# An antibody Fv against a helix-turn-helix protein from Bacilli

A tyrosine on a short loop between two helices was the landmark of the binding site on this target, a helix-turn-helix protein from Bacilli. The binder was an antibody Fv.

Target sequence: MLRIKELLEEKNISIYQLSKLTGLYDSTLNNIVNNSEANPTFNKICKIADALEVSLDELRGDKHDPH

Starting design: VH: QVQLPESGPRLVKPSETLSLTCSVSGESISSSKNSYTWIRQHPGKGLEWIGNIFYDGSTSYSPSLKTRLTISIDTSKNQFYLRLNSATAADTAVYYCAREGQSEDSSGTVNFLMDVWGQGTTVTVSS VL: DIVMTQSPLSLPVTPGEPASISCRSSQSLENRVGRTLLDWYLQKPGQSPQLLIYLASNRFSGVPDRFSGSGSGTYFTLKISRVEAEDVGVYYCMQNLLAPLTFGQGTKVEIK

Computed backbone of the complex, before any changes:
């Protein structure tokens, strides 16, 4: 669902770096990035979007994506 | 109390691999949710971050060392390791391992501290 | 990489007098939740570095209250209100925001 792993790879940002930027535990972010069943809170999603400097839509990879 | 003694050969020949072990006591690497870090200090110089590793094996490396560097972990031995290939005299340093502890403040924000350091081990790269 | 620049590099002090060390970063050390990821370490002669201050201004457990940190953005200060003989050593600032983590050059504090 969420495109966080793809965005990290595109931006060359590690989970360690994301942890520093968001103030979230590395283990929490690792679960969000690698577990498709993860259910992060809206607040966590907002912190991740802010740290990656993307919109929530970009994080979702919704229908305005040409593919 | 957590302790992080470093160990390994004190003398390494040029072109060979520099290999060090950090033994973690006083906490379990697999359950602590901490990261573990290698830092070095060249003779008469300041501190240089090498890289870190989490209990799940994920790593972050200094770009200047990345092509020669491997940091690994063995949770069953409660140890983590440094391998630096193709050693040169420029790798002569005191090597420290450190724990980067993660703790949550009252606002729910996680903060990172290199709060426990090993005693350091000197490695000389010389023919 | 974030460059950390300390001043002065050598600081001879008289016991009982104040000392001040500055640290400048090449970019802001504030993370997205408003924390400043700047730490201070002391390395006493013959010892490993030890954490003094984290998040620019928080004293680590066991650190005497004569040590204080301040600053935000790109400029930071460590102050010792009254230097004691045990405070000699090399002080390092470190940015803890972006890998590779980087240290200032160090400030050697010694009794004159």
């Amino acid at each position: 669902m969420l495109r966080i792993k793809e965005l990290l790879e595109e931006k060359n940002i590690s989970i360690y770096q994301l942890s520093k930027l968001t103030g979230l535990y590395d283990s929490t972010l690792n679960n969000i990035v690698n577990n498709s069943e993860a259910n992060p809170t809206f607040n966590k999603i907002c912190k991740i979007a802010d740290a990656l400097e993307v919109s929530l839509d970009e994080l979702r990879g919704d229908k305005h994506d040409p593919h | 109390q957590v302790q992080l003694p470093e160990s390994g050969p004190r003398l390494v020949k040029p072109s060979e691999t520099l290999s060090l072990t950090c033994s973690v006591s006083g906490e379990s690497i697999s359950s602590s949710k901490n990261s573990y870090t290698w830092i070095r200090q060249h003779p008469g110089k300041g501190l240089e971050w090498i890289g870190n590793i989490f209990y799940d094996g994920s790593t972050s490396y200094s770009p200047s060392l990345k092509t020669r560097l491997t940091i690994s972990i063995d949770t069953s031995k409660n140890q983590f390791y440094l391998r630096l290939n193709s050693a040169t005299a420029a790798d002569t340093a005191v090597y420290y391992c450190a724990r980067e502890g993660q703790s949550e403040d009252s606002s729910g924000t996680v903060n990172f501290l290199m709060d426990v350091w090993g005693q350091g081990t000197t490695v000389t790269v010389s023919s | 990489d974030i460059v950390m620049t300390q001043s002065p590099l050598s600081l001879p002090v008289t016991p009982g007098e104040p000392a001040s060390i500055s640290c400048r970063s090449s970019q802001s050390l504030e993370n997205r939740v408003g924390r400043t990821l700047l730490d201070w370490y002391l390395q006493k002669p013959g010892q490993s570095p030890q954490l003094l201050i984290y998040l620019a201004s928080n004293r680590f457990s066991g650190v005497p209250d004569r040590f204080s940190g301040s600053g935000s953005g790109t400029y930071f200060t460590l102050k010792i209100s009254r230097v004691e003989a045990e405070d000699v050593g090399v002080y390092y600032c470190m940015q803890n925001l972006l890998a590779p983590l980087t240290f200032g050059q160090g400030t050697k504090v010694e009794i004159k």

Every structure and outcome here came from computational prediction, and none from an assay. The prefixes H: and L: mark the binder's heavy and light chains, numbered sequentially rather than by an antibody scheme. Residues without a prefix, such as that loop tyrosine, Tyr25, belong to the target. Each variant made one substitution in the incumbent, the best design so far.

## 1. H: glycine 108 to asparagine

H:Gly108, in CDR-H3, only grazed Gly23. With asparagine there, the binder's predicted hold on the target was essentially unchanged. The new residue also just brushed Gly23, suggesting a position at the rim of the interface.

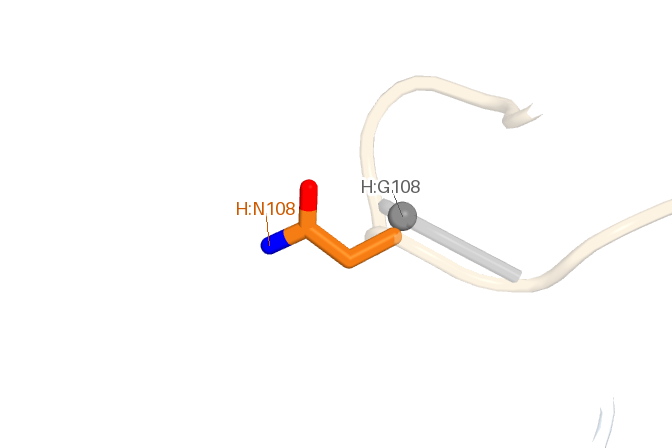
H: glycine 108 to asparagine, with no target residue near enough to draw; close-ups show old side chains gray, new ones orange and target residues blue. These views use one predicted model apiece and draw its polar contacts as dashes; a bond that most other predictions lack is treated as absent in the text.

## 2. H: asparagine 52 to tyrosine

H:Asn52, in CDR-H2, lay against Tyr16. Per the model, binding after this substitution moved neither up nor down. Tyrosine rested on the same residue, so the larger ring apparently fitted without adding anything useful.

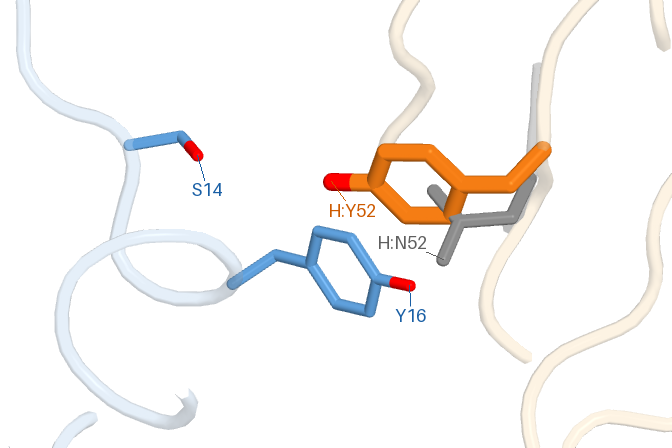
H: asparagine 52 to tyrosine, beside Ser14 and Tyr16.

## 3. H: lysine 33 to arginine

H:Lys33, in CDR-H1, had no lasting contact with the target. Arginine was predicted to make a better binder, and this variant became the incumbent. H:Arg33 reached Tyr25. A flat, positive guanidinium group suits an aromatic ring, which may have explained the gain in this background.

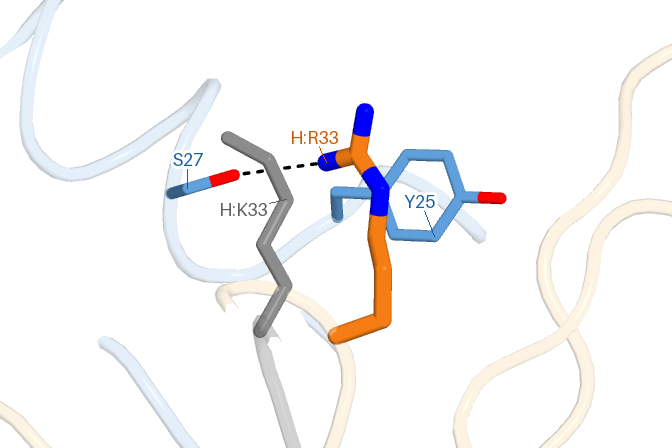
H: lysine 33 to arginine, beside Tyr25 and Ser27.

## 4. H: serine 58 to phenylalanine

H:Ser58, in CDR-H2, made no consistent target contact. Set against the incumbent, the phenylalanine variant was a weaker binder in the model. The ring settled on Ile15, while L:Val33 lost touch with Thr22. An added hydrophobic contact evidently did not guarantee a better overall fit.

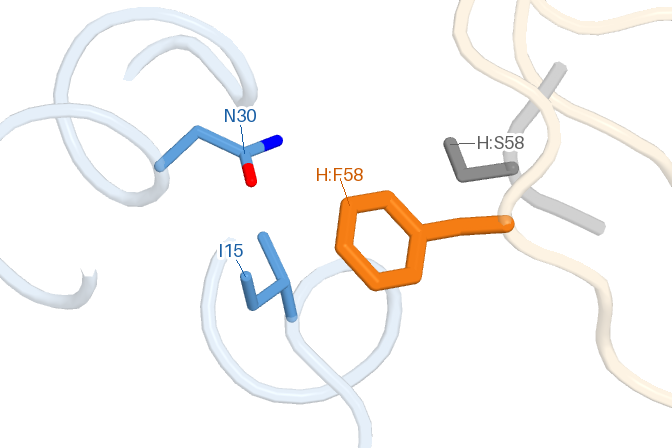
H: serine 58 to phenylalanine, beside Ile15 and Asn30.

## 5. L: asparagine 31 to leucine

L:Asn31, in CDR-L1, hydrogen-bonded to the Lys20 backbone and leaned on Leu21. In the leucine variant, the predicted hold was weaker. Leucine kept the Leu21 contact, but its side chain could not hydrogen-bond. The binder shifted, with H:Arg33 leaving Tyr25 for a salt bridge to Asp26. The amide had probably helped fix the binder's position.

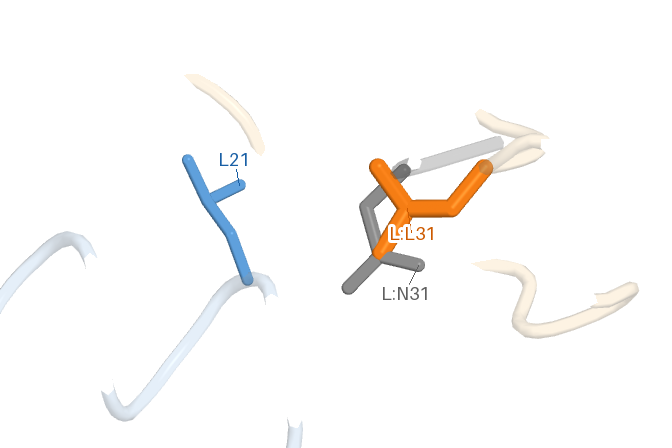
L: asparagine 31 to leucine, beside Leu21, with the old binder overlaid on the new pose.

## 6. L: asparagine 96 to arginine

L:Asn96, in CDR-L3, hydrogen-bonded to Lys20 through both backbone and side chain. With arginine, modelled binding fell sharply. The new residue found no stable partner, the pose changed, and H:Asn52 and H:Glu100 no longer pressed against Tyr16. A long, positive side chain was probably a poor replacement for a small hydrogen-bond acceptor beside a lysine.

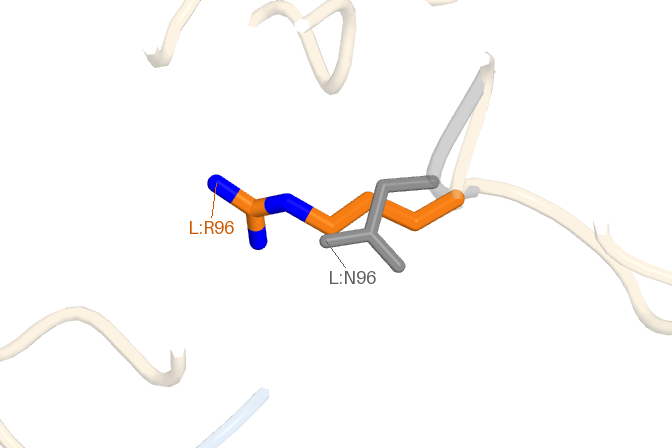
L: asparagine 96 to arginine, with the old binder overlaid on the new pose and no target residue near enough to draw.

## 7. H: serine 103 to tryptophan

H:Ser103, in CDR-H3, skimmed Tyr25. Against the incumbent, tryptophan was predicted to leave a poorer binder. It made no sustained target contact, and L:Leu37 came away from Lys20. The bulky ring may have disturbed the loop while offering nothing in return.

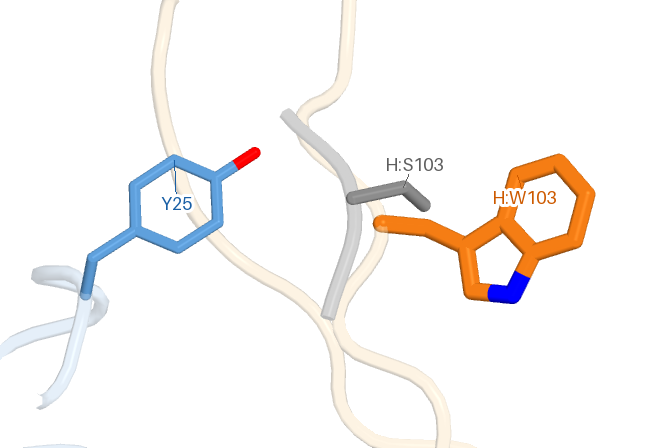
H: serine 103 to tryptophan, beside Tyr25.

## 8. L: leucine 97 to arginine

The backbone of L:Leu97, in CDR-L3, hydrogen-bonded to Gln17. The arginine variant was computed to be a weaker binder than the incumbent. It formed a salt bridge with Glu53 but lost the Gln17 bond, and L:Asn31 switched its hydrogen bond from the backbone of Lys20 to that of Leu21. The new charge pair seemingly did not repay this rearrangement.

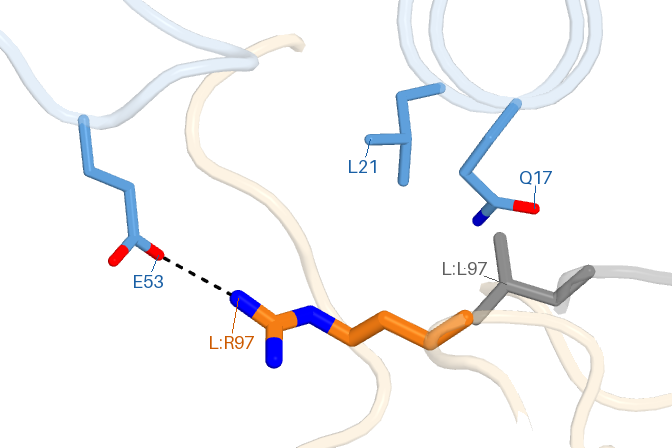
L: leucine 97 to arginine, beside Gln17, Leu21 and Glu53.

## 9. H: serine 32 to arginine

H:Ser32, in CDR-H1, had no regular partner on the target. With arginine, the predicted hold was stronger, and this variant became the incumbent, retaining H:Arg33. H:Arg32 lay against Ser27, although that contact alone did not establish the cause of the gain.

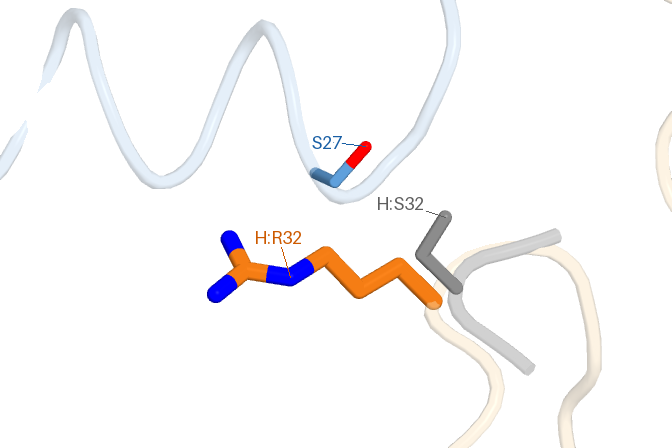
H: serine 32 to arginine, beside Ser27.

## 10. H: glutamine 102 to phenylalanine

H:Gln102, in CDR-H3, rested on Tyr25 and hydrogen-bonded to the Asp26 backbone. Per the model, phenylalanine moved binding downward. The ring still met Tyr25, but the hydrogen bond disappeared, as did the contacts of H:Arg32 and H:Arg33 with Ser27. Glutamine's polar tip had probably helped organize this corner.

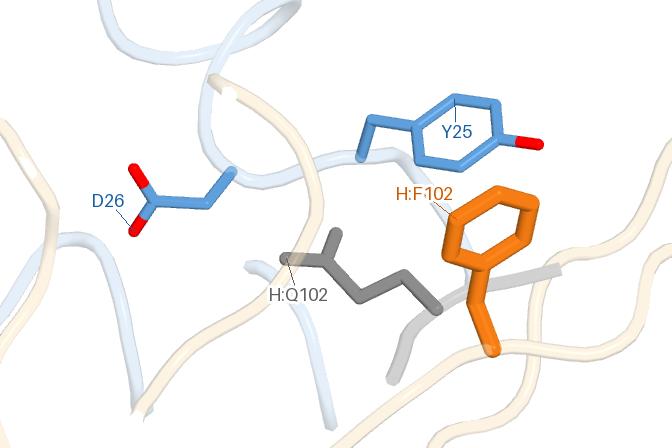
H: glutamine 102 to phenylalanine, beside Tyr25 and Asp26.

## 11. H: glycine 108 to tyrosine

H:Gly108 still sat at the fringe of Gly23. Tyrosine was predicted to leave binding about where it was. Like asparagine, it hardly reached the target, consistent with a permissive edge position. A hydrogen bond from H:Asp56 to Asn30 vanished without evident cost.

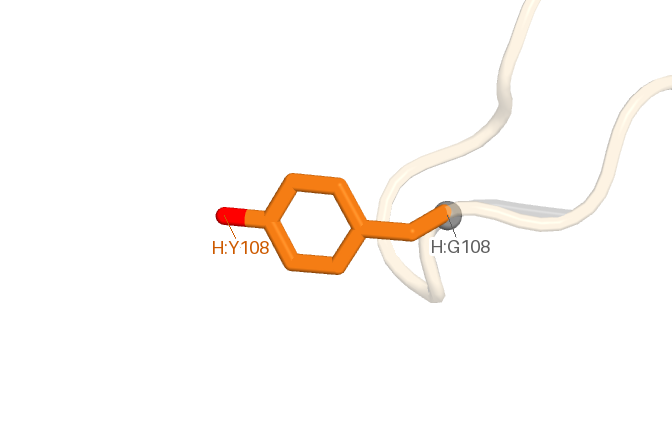
H: glycine 108 to tyrosine, with no target residue near enough to draw.

## 12. H: arginine 32 to alanine

H:Arg32 lay against Ser27. Set against the incumbent, the alanine variant was a roughly equivalent binder in the model. Alanine only brushed Ser27, and the H:Asp56 bond to Asn30 was again absent. Neither arginine's charge nor its reach therefore seemed necessary, despite the earlier gain over serine.

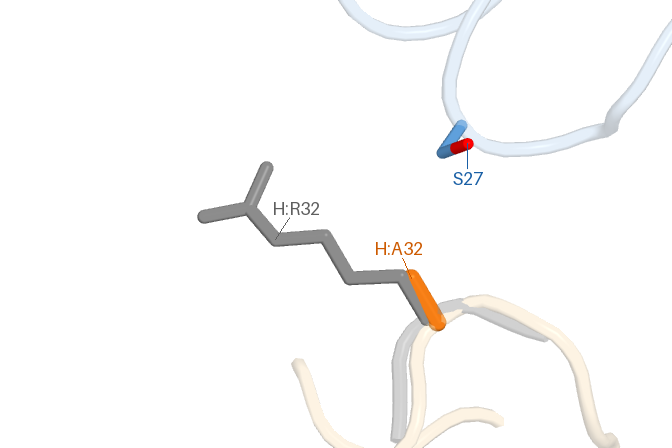
H: arginine 32 to alanine, beside Ser27.

## 13. H: valine 110 to isoleucine

H:Val110, in CDR-H3, shared a backbone-to-backbone hydrogen bond with Gly23 and nestled against Gly23, Leu24 and Tyr25. In the isoleucine variant, the predicted hold was weaker. These contacts all survived, but H:Glu104 stopped packing against Tyr25. One extra carbon may have crowded a snug fit.

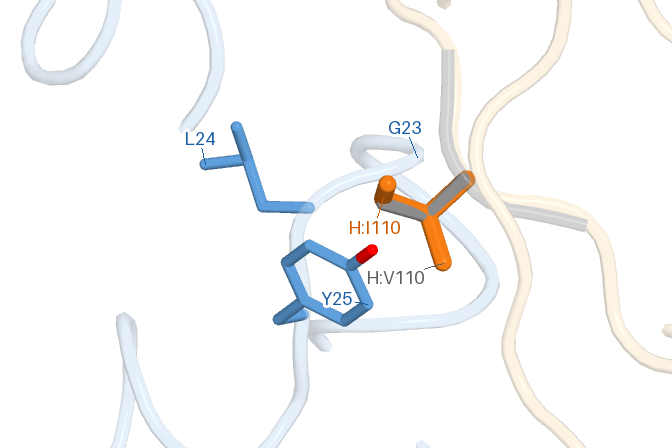
H: valine 110 to isoleucine, beside Gly23, Leu24 and Tyr25.

## 14. H: arginine 32 to proline

The incumbent still had H:Arg32 against Ser27. With proline, modelled binding neither rose nor fell appreciably. Proline behaved like alanine, grazing Ser27 while the H:Asp56 bond to Asn30 lapsed. Three very different residues had now performed alike, and the contacts did not explain why serine had trailed arginine.

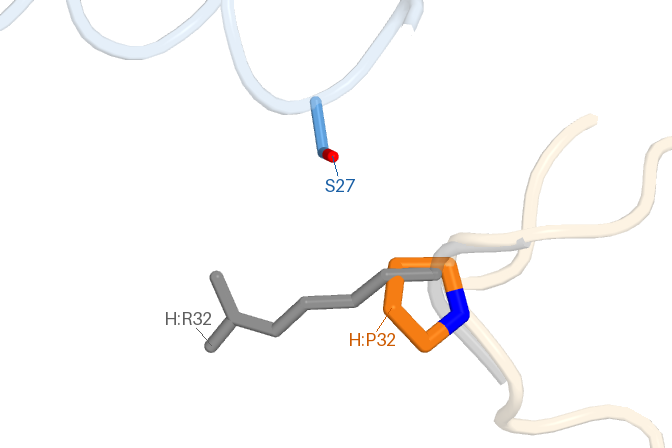
H: arginine 32 to proline, beside Ser27.

## 15. L: arginine 32 to valine

L:Arg32, in CDR-L1, made a backbone-to-backbone hydrogen bond with Leu21, touched Asp50 and Ala51, and formed a salt bridge with Glu53. Valine was predicted to make a better binder, and this variant became the incumbent, keeping both heavy-chain arginines.

The salt bridge went, as did the contacts of H:Asp56 with Asn30 and L:Val33 with Thr22. The backbone bond remained, however, and valine tucked against Thr22, Lys47, Asp50 and Ala51. Compact, nonpolar packing was probably worth more here than a flexible charge pair, since surface salt bridges must compete with water.

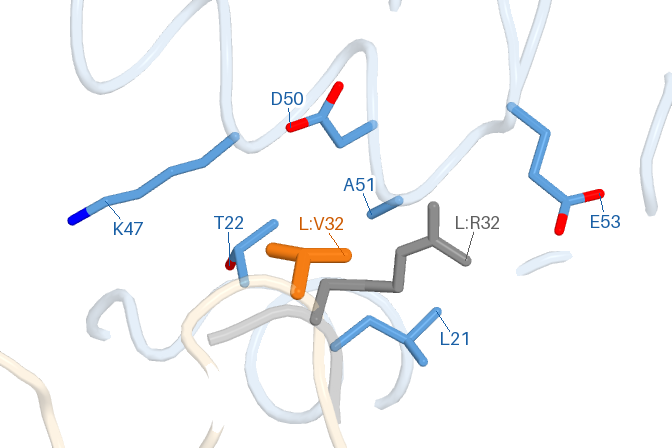
L: arginine 32 to valine, among Leu21, Thr22, Lys47, Asp50, Ala51 and Glu53.

## 16. H: glutamine 102 to isoleucine

H:Gln102 still spanned Tyr25 and the Asp26 backbone. The isoleucine variant was computed to bind more weakly than the incumbent. It scarcely met Tyr25 and made no hydrogen bond, and both CDR-H1 arginines again lost Ser27. Two nonpolar replacements had now pointed to the value of glutamine's amide.

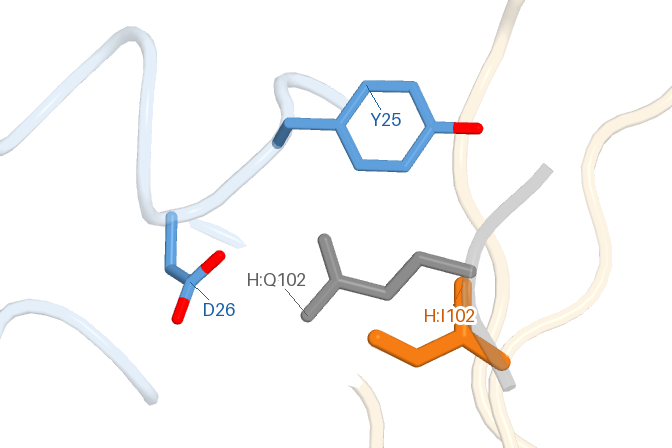
H: glutamine 102 to isoleucine, beside Tyr25 and Asp26.

## 17. H: arginine 33 to lysine

H:Arg33 rested on Tyr25 and hydrogen-bonded to Ser27. With the original lysine restored, the predicted hold was about the same. The hydrogen bond and the H:Arg32 contact with Ser27 were lost, but lysine now reached Tyr25, as it had not at the start. Contact with the ring may have mattered more than which residue supplied it.

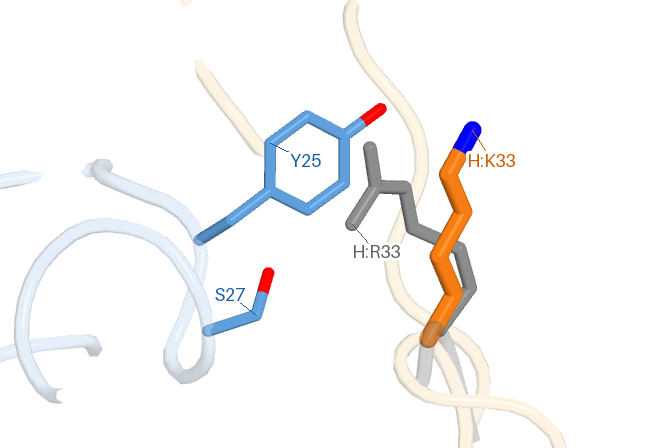
H: arginine 33 to lysine, beside Tyr25 and Ser27.

## 18. L: leucine 101 to glutamine

L:Leu101, in CDR-L3, lightly touched Tyr16 and Lys20. Per the model, glutamine moved binding neither way to any clear degree. It remained just as peripheral, which probably explained the tolerance, although H:Glu100 stopped packing on Tyr16 and L:Asn96 lost its backbone bond to Lys20.

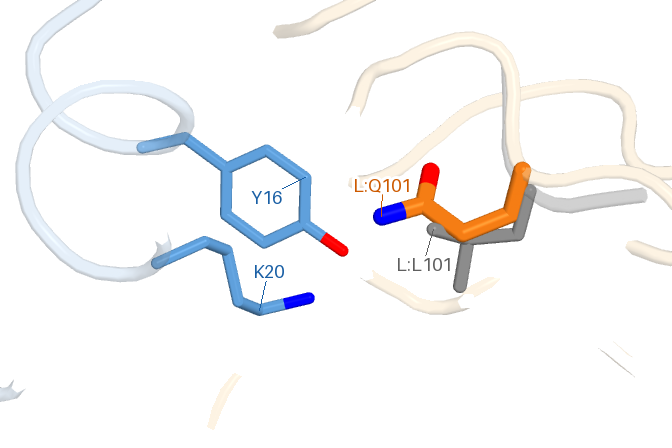
L: leucine 101 to glutamine, beside Tyr16 and Lys20.

## The best design

Variant 15 was the best overall, carrying H:Arg32, H:Arg33 and L:Val32. It was predicted to bind far better than the starting design, with a confidently modelled interface.

Final design: VH: QVQLPESGPRLVKPSETLSLTCSVSGESISSRRNSYTWIRQHPGKGLEWIGNIFYDGSTSYSPSLKTRLTISIDTSKNQFYLRLNSATAADTAVYYCAREGQSEDSSGTVNFLMDVWGQGTTVTVSS VL: DIVMTQSPLSLPVTPGEPASISCRSSQSLENVVGRTLLDWYLQKPGQSPQLLIYLASNRFSGVPDRFSGSGSGTYFTLKISRVEAEDVGVYYCMQNLLAPLTFGQGTKVEIK

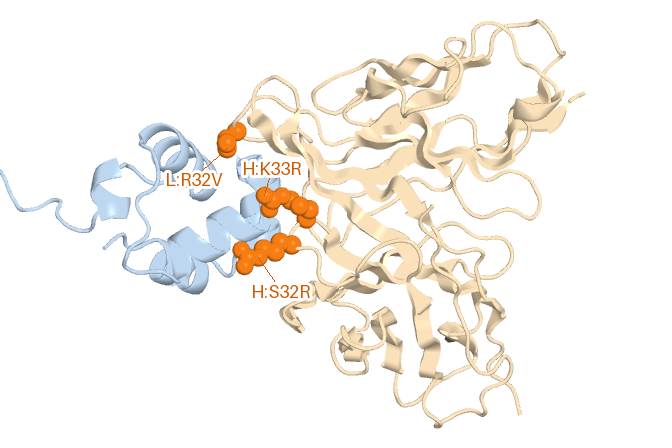
The final complex, with the target pale blue, the binder pale orange and side chains that differ from the start as orange spheres.

## What this target wanted from a binder

The predictions favored polar partners around Lys20. L:Asn96 hydrogen-bonded to it, L:Asn31 held its backbone, and H:Glu100 supplied a salt bridge. Nearby, H:Phe54 and H:Phe112 covered Tyr16 and Lys20 respectively, and the CDR-L3 backbone bonded to Gln17. H:Glu100 and the two phenylalanines were never varied, so their importance was inferred from contacts alone.

Around Tyr25, the predictions favored valine at H:110, glutamine's hydrogen-bonding amide at H:102, and a long, positive side chain reaching the ring from H:33. The patch formed by Thr22, Lys47, Asp50 and Ala51 suited a compact, nonpolar residue at L:32. Arginine, alanine and proline all served at H:32, while H:52, H:108 and L:101 accepted the replacements tried without benefit.

The changes to avoid, by these predictions, were nonpolar replacements at L:31 and H:102, extra bulk at H:58, H:103 and H:110, arginine at L:97 and, above all, arginine at L:96. At neither position that offered one was a salt bridge to Glu53 favored over a nonpolar side chain.